Engineer: The target is S100 calcium binding protein A8 from Myotis, and the site is a largely helical surface with many hydrophobic side chains.

The target sequence is MLTEMENTLNNFIEIYHKYSKLQGSDHALYGNDFKKLLEDECPHFLQNKNAATWFKELDINRDNAINFQEYLTLVIKVGLHAHDEIHKE

The starting minibinder, 75 residues long, is SEAAIFEVFERFLHSLSPDELEEFKVSLKIAVKIVQEESLEEGLRFIEENVKSPKAKKVIYMMARAVHRKLEAMQ

Backbone model:
Amino acid sequence: MLTEMENTLNNFIEIYHKYSKLQGSDHALYGNDFKKLLEDECPHFLQNKNAATWFKELDINRDNAINFQEYLTLVIKVGLHAHDEIHKE
Amino acid sequence: SEAAIFEVFERFLHSLSPDELEEFKVSLKIAVKIVQEESLEEGLRFIEENVKSPKAKKVIYMMARAVHRKLEAMQ
Repeated sequence: MLTEMENTLNNFIEIYHKYSKLQGSDHALYGNDFKKLLEDECPHFLQNKNAATWFKELDINRDNAINFQEYLTLVIKVGLHAHDEIHKE
Repeated sequence: SEAAIFEVFERFLHSLSPDELEEFKVSLKIAVKIVQEESLEEGLRFIEENVKSPKAKKVIYMMARAVHRKLEAMQ
């Protein structure tokens, strides 16, 4: 197990909780909070799509909020996209 | 911090074959949901029984434990 990976994963969790709001016992990431997350933490990812488009794609259950599992989908997509951009020299 | 964070995770994602990556995406979400809704023990058992890629298994295991630690901190 990599110590750097453990820190990375903990940071992903902390980032989600920084921008999400409590709704009952669960955290949810609403459209405006999601936009702040992308702008502050993933500024290079928004090159080709705006935050609203990403929100709609990730909000699989259509409740106008992103749960943590849907957020993990975003994290994976950003990681894959960032790699492609770095290696396109 | 943002660039460094993605760099480590990016290298991991690129180490996975297409089949391993699909397994990782599906299994990560299921394991996290089990940890949140049932227990760490049940989540870890799911990972051991259902995730075949050693690299994907290790990272899903780490995320499951990190989620569990966050839940405990909320108590």

Analyst: Every structure and binding effect here comes from a model, and none is an experimental measurement.

Engineer: Binder Phe9 sits among target Met5, Leu9, Phe12, Val75 and Ile76, and binder Leu28 touches target Leu72. With F9Y and L28I, would the binder hold on more firmly?

Analyst: No, far less firmly in the prediction, and no reliable pose emerges. Tyrosine's hydroxyl may be unwelcome in that oily pocket, but either swap could be responsible.

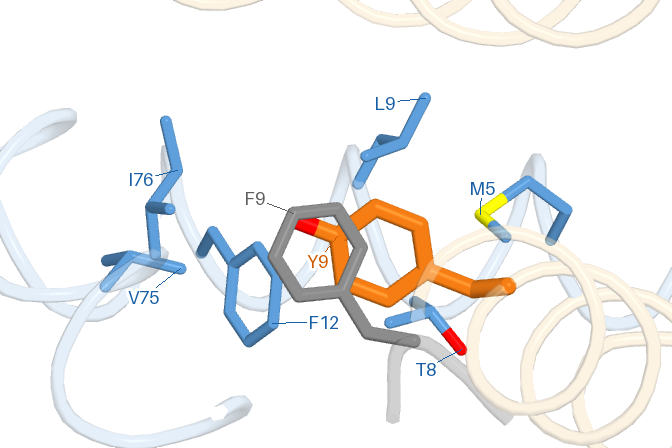
F9Y laid onto the earlier pose, with the old side chain gray, the new one orange, and target residues including Leu9, Phe12 and Val75 blue. Here and below, any dashes link polar atoms that lie close in one sampled model; the discussion ignores those that don't recur across predictions.

Engineer: Binder Gln36 hydrogen-bonds to target Gln69, and binder Met63 rests against target Leu9, Ile13 and Phe68. What happens with Q36Y and M63P?

Analyst: Predicted binding gets much weaker, and the binder's placement is uncertain. Proline probably disrupts its fourth helix, though the tyrosine may contribute too.

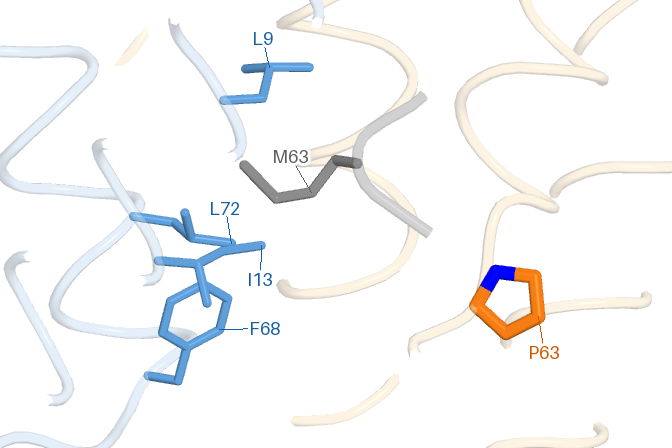
M63P laid onto the earlier pose, beside target Leu9, Ile13, Phe68 and Leu72.

Engineer: Binder Leu13 lies against target Ile76, Gly79 and Leu80. After L13E, does binding go down?

Analyst: Yes, it is predicted to fall sharply, with no dependable pose. The likely cost is burying a charge against a nonpolar patch.

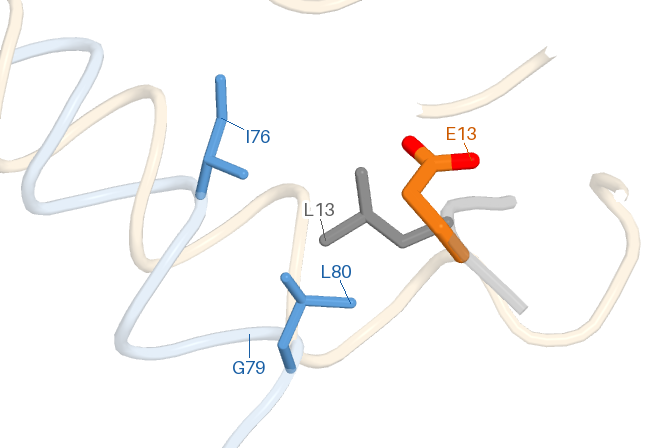
L13E laid onto the earlier pose, beside target Ile76, Gly79 and Leu80.

Engineer: Consider F6M with F9V. Binder Phe6 touches target Cys42 and Val78, and binder Phe9 fills the pocket by target Phe12. Does the pair raise, lower or preserve binding?

Analyst: It greatly lowers modelled binding and leaves the pose unresolved. Losing both rings plausibly leaves hollows, though their separate effects are unknown.

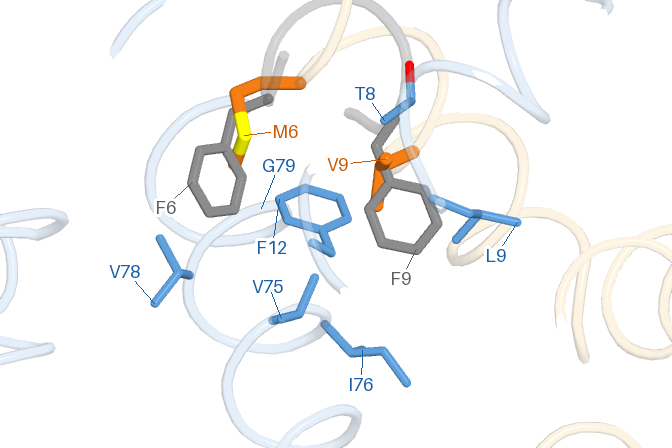
F6M and F9V, with target Leu9, Phe12, Val75 and Val78.

Engineer: Binder Val8 touches target Glu4 and Met5. Would you expect V8H to loosen the hold?

Analyst: Yes, the computed hold is far looser, with no trustworthy pose. Histidine may be too bulky or polar there. The start remains the running best.

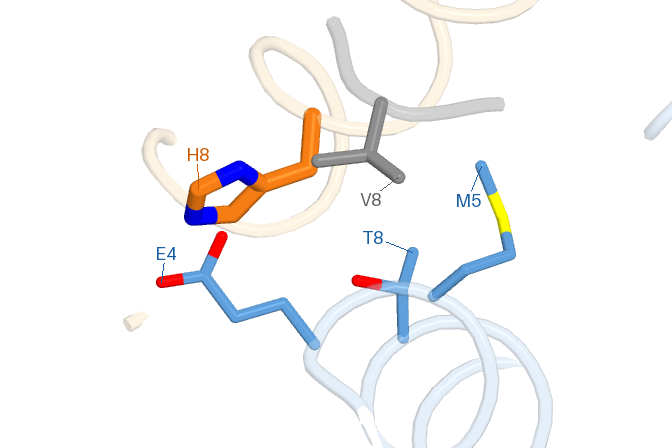
V8H, with target Glu4, Met5 and Thr8.

Engineer: Binder Glu7, in the first helix, has no lasting target contact. Does E7L make the binder less effective?

Analyst: No, it is predicted to be more effective, and this becomes the running best. Leucine makes no lasting contact either, so contacts don't explain the gain.

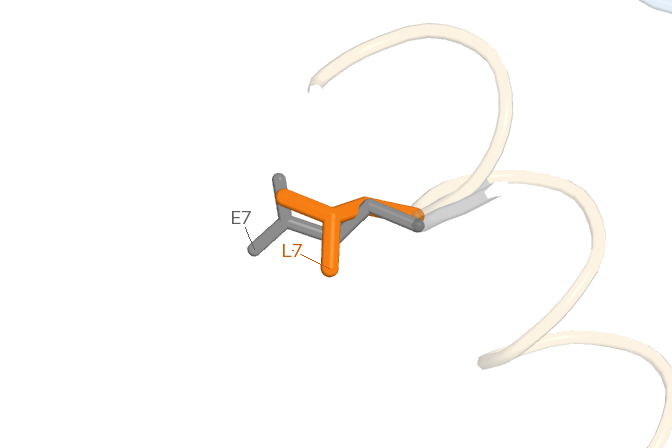
E7L, with no target residue close enough to draw.

Engineer: Binder Glu2 has no steady partner, while binder Ile5 touches target Thr8 and Asn11. With E2S and I5S added, would the hold be firmer?

Analyst: Yes, firmer as modelled, and both carry forward. Binder Ser2 hydrogen-bonds to target Asn11 and Glu41. Binder Ser5 also bonds to that asparagine and touches target Thr8 and Phe12. Small hydroxyl side chains seem to suit this polar edge, but the credit belongs to the pair.

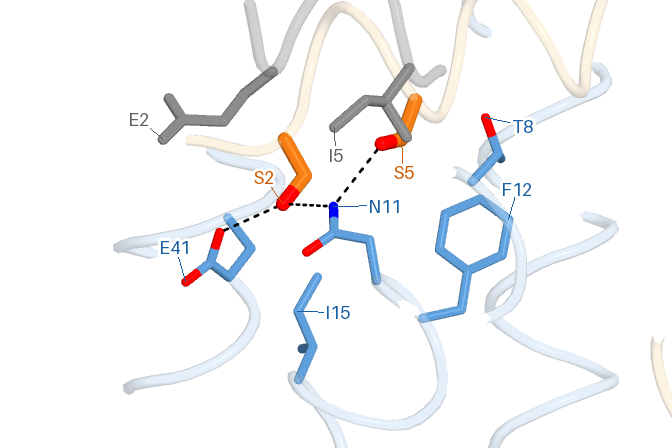
E2S and I5S, with target Thr8, Asn11, Phe12 and Glu41.

Engineer: Binder Glu10 touches target Gly79. Binder Lys70 lies along target Ile13 and His17 and forms a salt bridge with target Glu14. What happens with E10Q and K70R?

Analyst: Predicted binding is roughly unchanged, so neither is kept. Binder Gln10 gains hydrogen bonds to target His83 and the Gly79 backbone, while binder Arg70 loses the salt bridge. These effects may cancel, or both may be small.

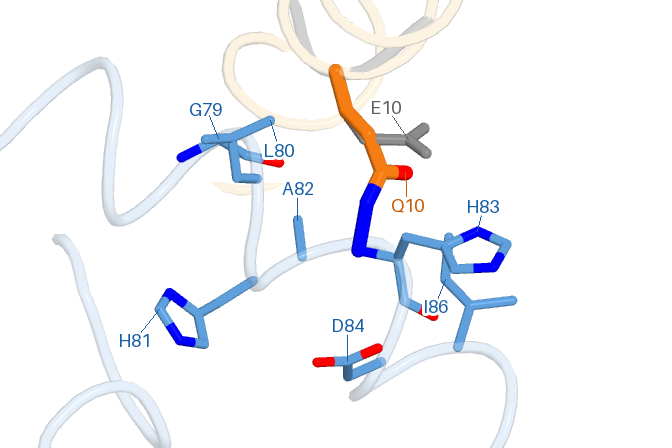
E10Q, with target Gly79, Ala82 and His83.

Engineer: Binder Leu7 still has no steady target contact. After L7R, does binding drop?

Analyst: No, it stays level in the prediction, and leucine remains. Arginine finds no partner either. Perhaps the earlier gain here owes more to removing glutamate than to adding leucine.

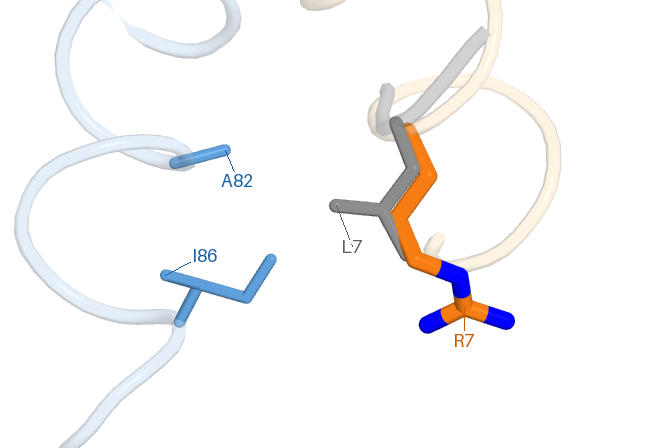
L7R, with target Ala82 and Ile86.

Engineer: Consider S2D, where binder Ser2 hydrogen-bonds to target Asn11 and Glu41. Does it raise, lower or preserve binding?

Analyst: It lowers computed binding. Aspartate keeps the bond to target Asn11 but puts a negative charge near target Glu41, so repulsion is the likely cause.

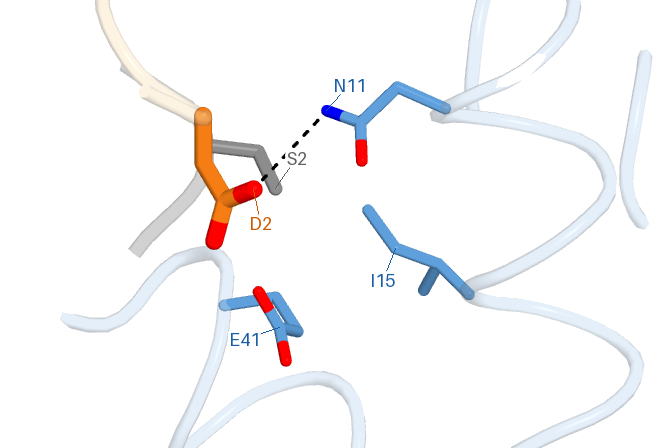
S2D, with target Asn11, Ile15 and Glu41.

Engineer: Binder Ser1, at the chain's tip, only grazes target Asp40 and Glu41. Would you expect S1M to loosen the hold?

Analyst: Yes, the modelled hold loosens. Methionine finds no steady contact, binder Ser2 loses both hydrogen bonds, and binder Ser5 leaves target Phe12. The swap may unsettle how the start of the helix sits.

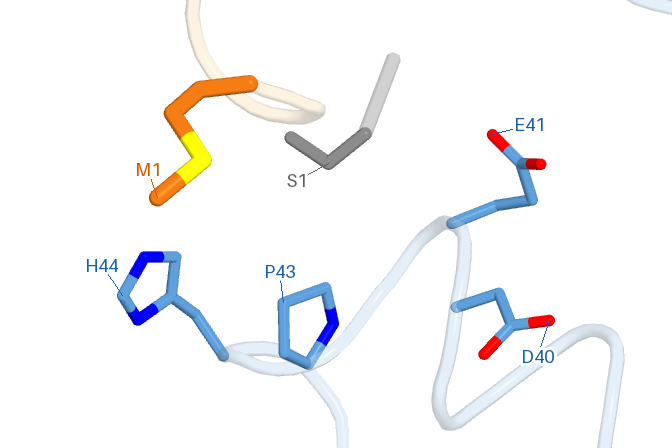
S1M, with target Asp40, Glu41, Pro43 and His44.

Engineer: Binder Lys25, in the second helix, leans on target Ile76. Does K25E make the binder less effective?

Analyst: No, about equally effective by prediction, and lysine stays. Glutamate touches the same isoleucine, suggesting that the side chain's carbon stem matters more than its charge.

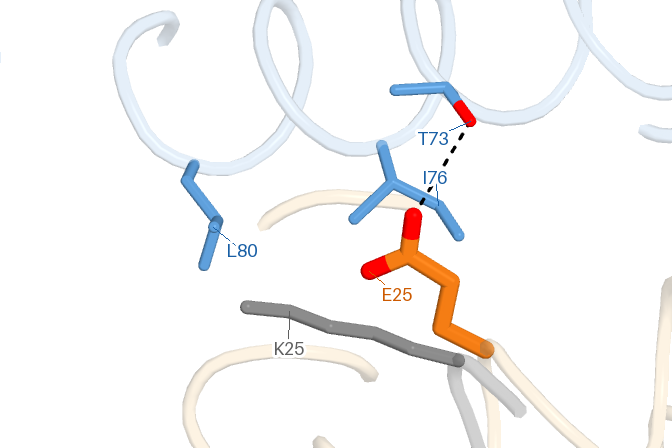
K25E, with target Thr73, Ile76 and Leu80.

Engineer: Binder Glu10 rests on target Gly79. With E10G, would the binder hold more firmly?

Analyst: Yes, the predicted hold is firmer, and E10G joins the running best. Glycine only brushes target Gly79, Leu80 and His83, but binder Phe6, Leu7 and His14 gain contacts with target Gly79, Ala82 and His83, respectively. Binder Val8 loses target Met5, and binder Leu21 loses target Leu80. Removing the side chain may let the helices settle closer, which the similarly sized glutamine would not allow.

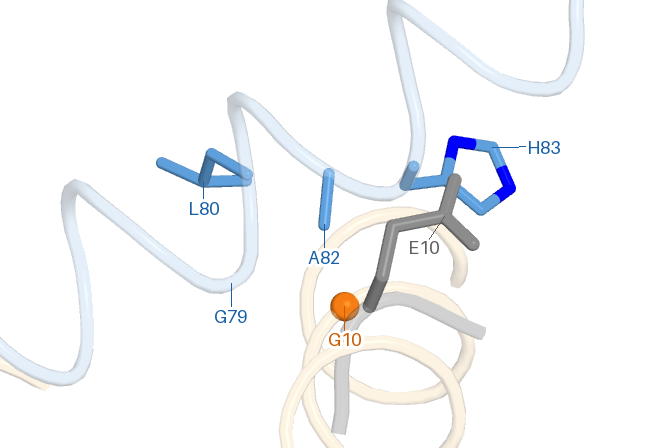
E10G, with target Gly79, Leu80, Ala82 and His83.

Engineer: Binder Lys29 touches target Gln69 and hydrogen-bonds to target Thr73, while binder Gln36 bonds to that same Gln69. What happens with K29T and Q36R?

Analyst: Little changes in computed binding, and neither is kept. Both hydrogen bonds go, but binder Arg36 forms a salt bridge with target Asp26 and touches target Phe68. It may be an even trade.

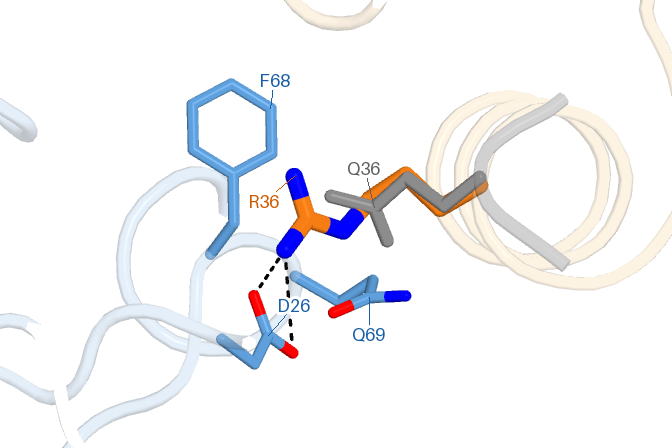
Q36R, with target Asp26, Phe68 and Gln69.

Engineer: Binder Ser5 touches target Thr8 and Phe12 and hydrogen-bonds to target Asn11. After S5D, does binding go down?

Analyst: No, it is expected to stay level, so serine remains. Aspartate keeps those partners and adds a hydrogen bond to target Thr8, perhaps offset by the cost of partly burying its charge.

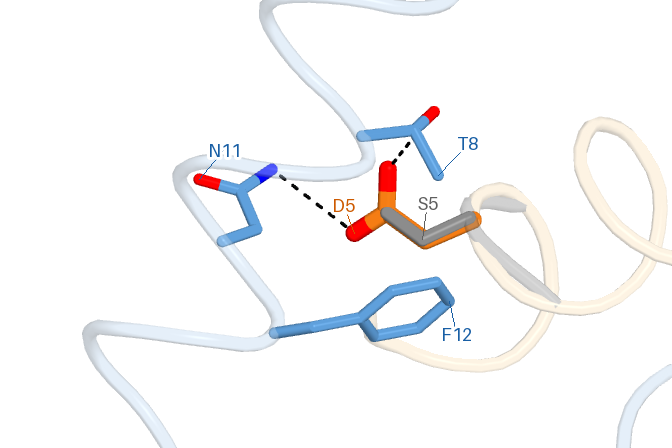
S5D, with target Thr8, Asn11 and Phe12.

Engineer: Consider L7R and K25E together. Binder Leu7 now touches target Ala82 and Ile86, and binder Lys25 touches target Ile76. Is binding raised, lowered or preserved?

Analyst: Preserved, in the model, and the running best stands. Binder Arg7 keeps only target Ile86, while binder Glu25 keeps its contact and adds a hydrogen bond to target Thr73. Both positions seem tolerant, probably because they lie at the rim.

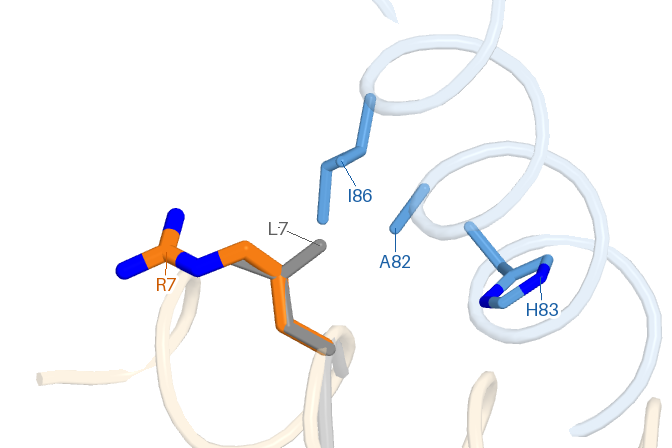
L7R, with target Ala82, His83 and Ile86.

Engineer: Binder Leu13 meets target Ile76 and Leu80, and binder Val67 meets target Ile13 and Phe68. Would you expect L13F with V67F to loosen the hold?

Analyst: Yes, it is predicted to loosen. Binder Phe13 adds target Gly79, but binder Phe67 loses target Ile13. Despite some gains elsewhere, binder Phe9 and Phe24 both lose target Ile76. One or both new rings may prop the surfaces apart.

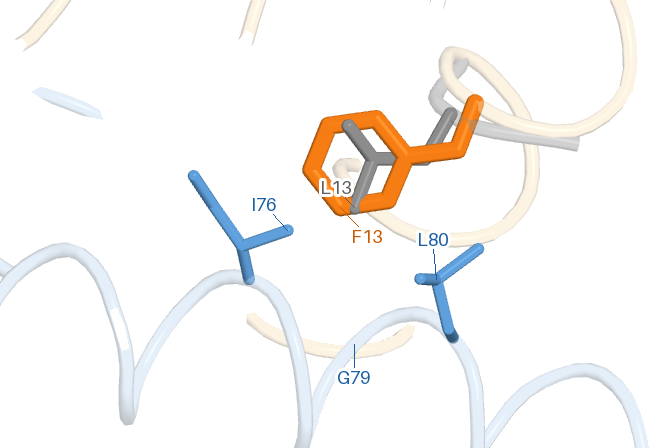
L13F, with target Ile76, Gly79 and Leu80.

Engineer: Which design comes out best overall?

Analyst: The one carrying E2S, I5S, E7L and E10G, which is predicted to bind far better than the start, with a confidently modelled interface.

Its sequence is SSAASFLVFGRFLHSLSPDELEEFKVSLKIAVKIVQEESLEEGLRFIEENVKSPKAKKVIYMMARAVHRKLEAMQ

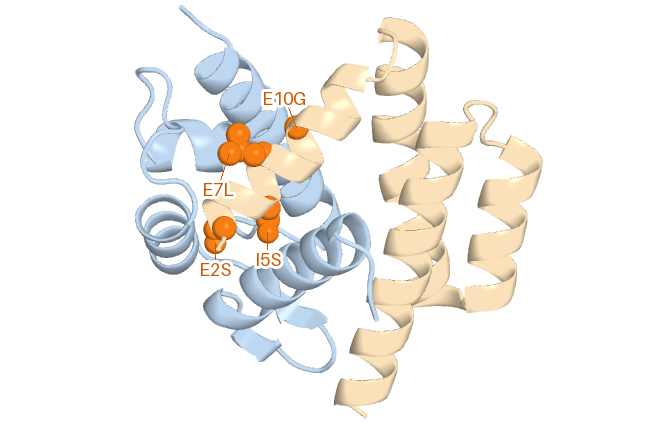
The final complex, with the target pale blue, the binder pale orange, and side chains that differ from the start as orange spheres.

Engineer: What does this target want from a binder?

Analyst: The predictions favor a closely fitted hydrophobic core. On the binder's first helix, that means aromatic Phe6 and Phe9 with aliphatic Val8 and Leu13, facing the patch around target Met5, Phe12 and Ile76. Binder Leu28, Val32, Met63 and Val67 cover the region of target Ile13, Phe68 and Leu72. Of these binder positions, only 8 and 13 are swapped alone, so the case for the others is less direct.

Around that core, they favor small residues on the binder: serines at 2 and 5 near target Asn11, and glycine at 10 opposite target Gly79. Binder position 7 accepts leucine or arginine, position 25 either charge, and position 5 also aspartate.

They disfavor an acid at binder positions 2, 7 or 13, histidine at 8 and methionine at 1. The paired swaps also argue against proline in the fourth helix and against shrinking or enlarging the core side chains.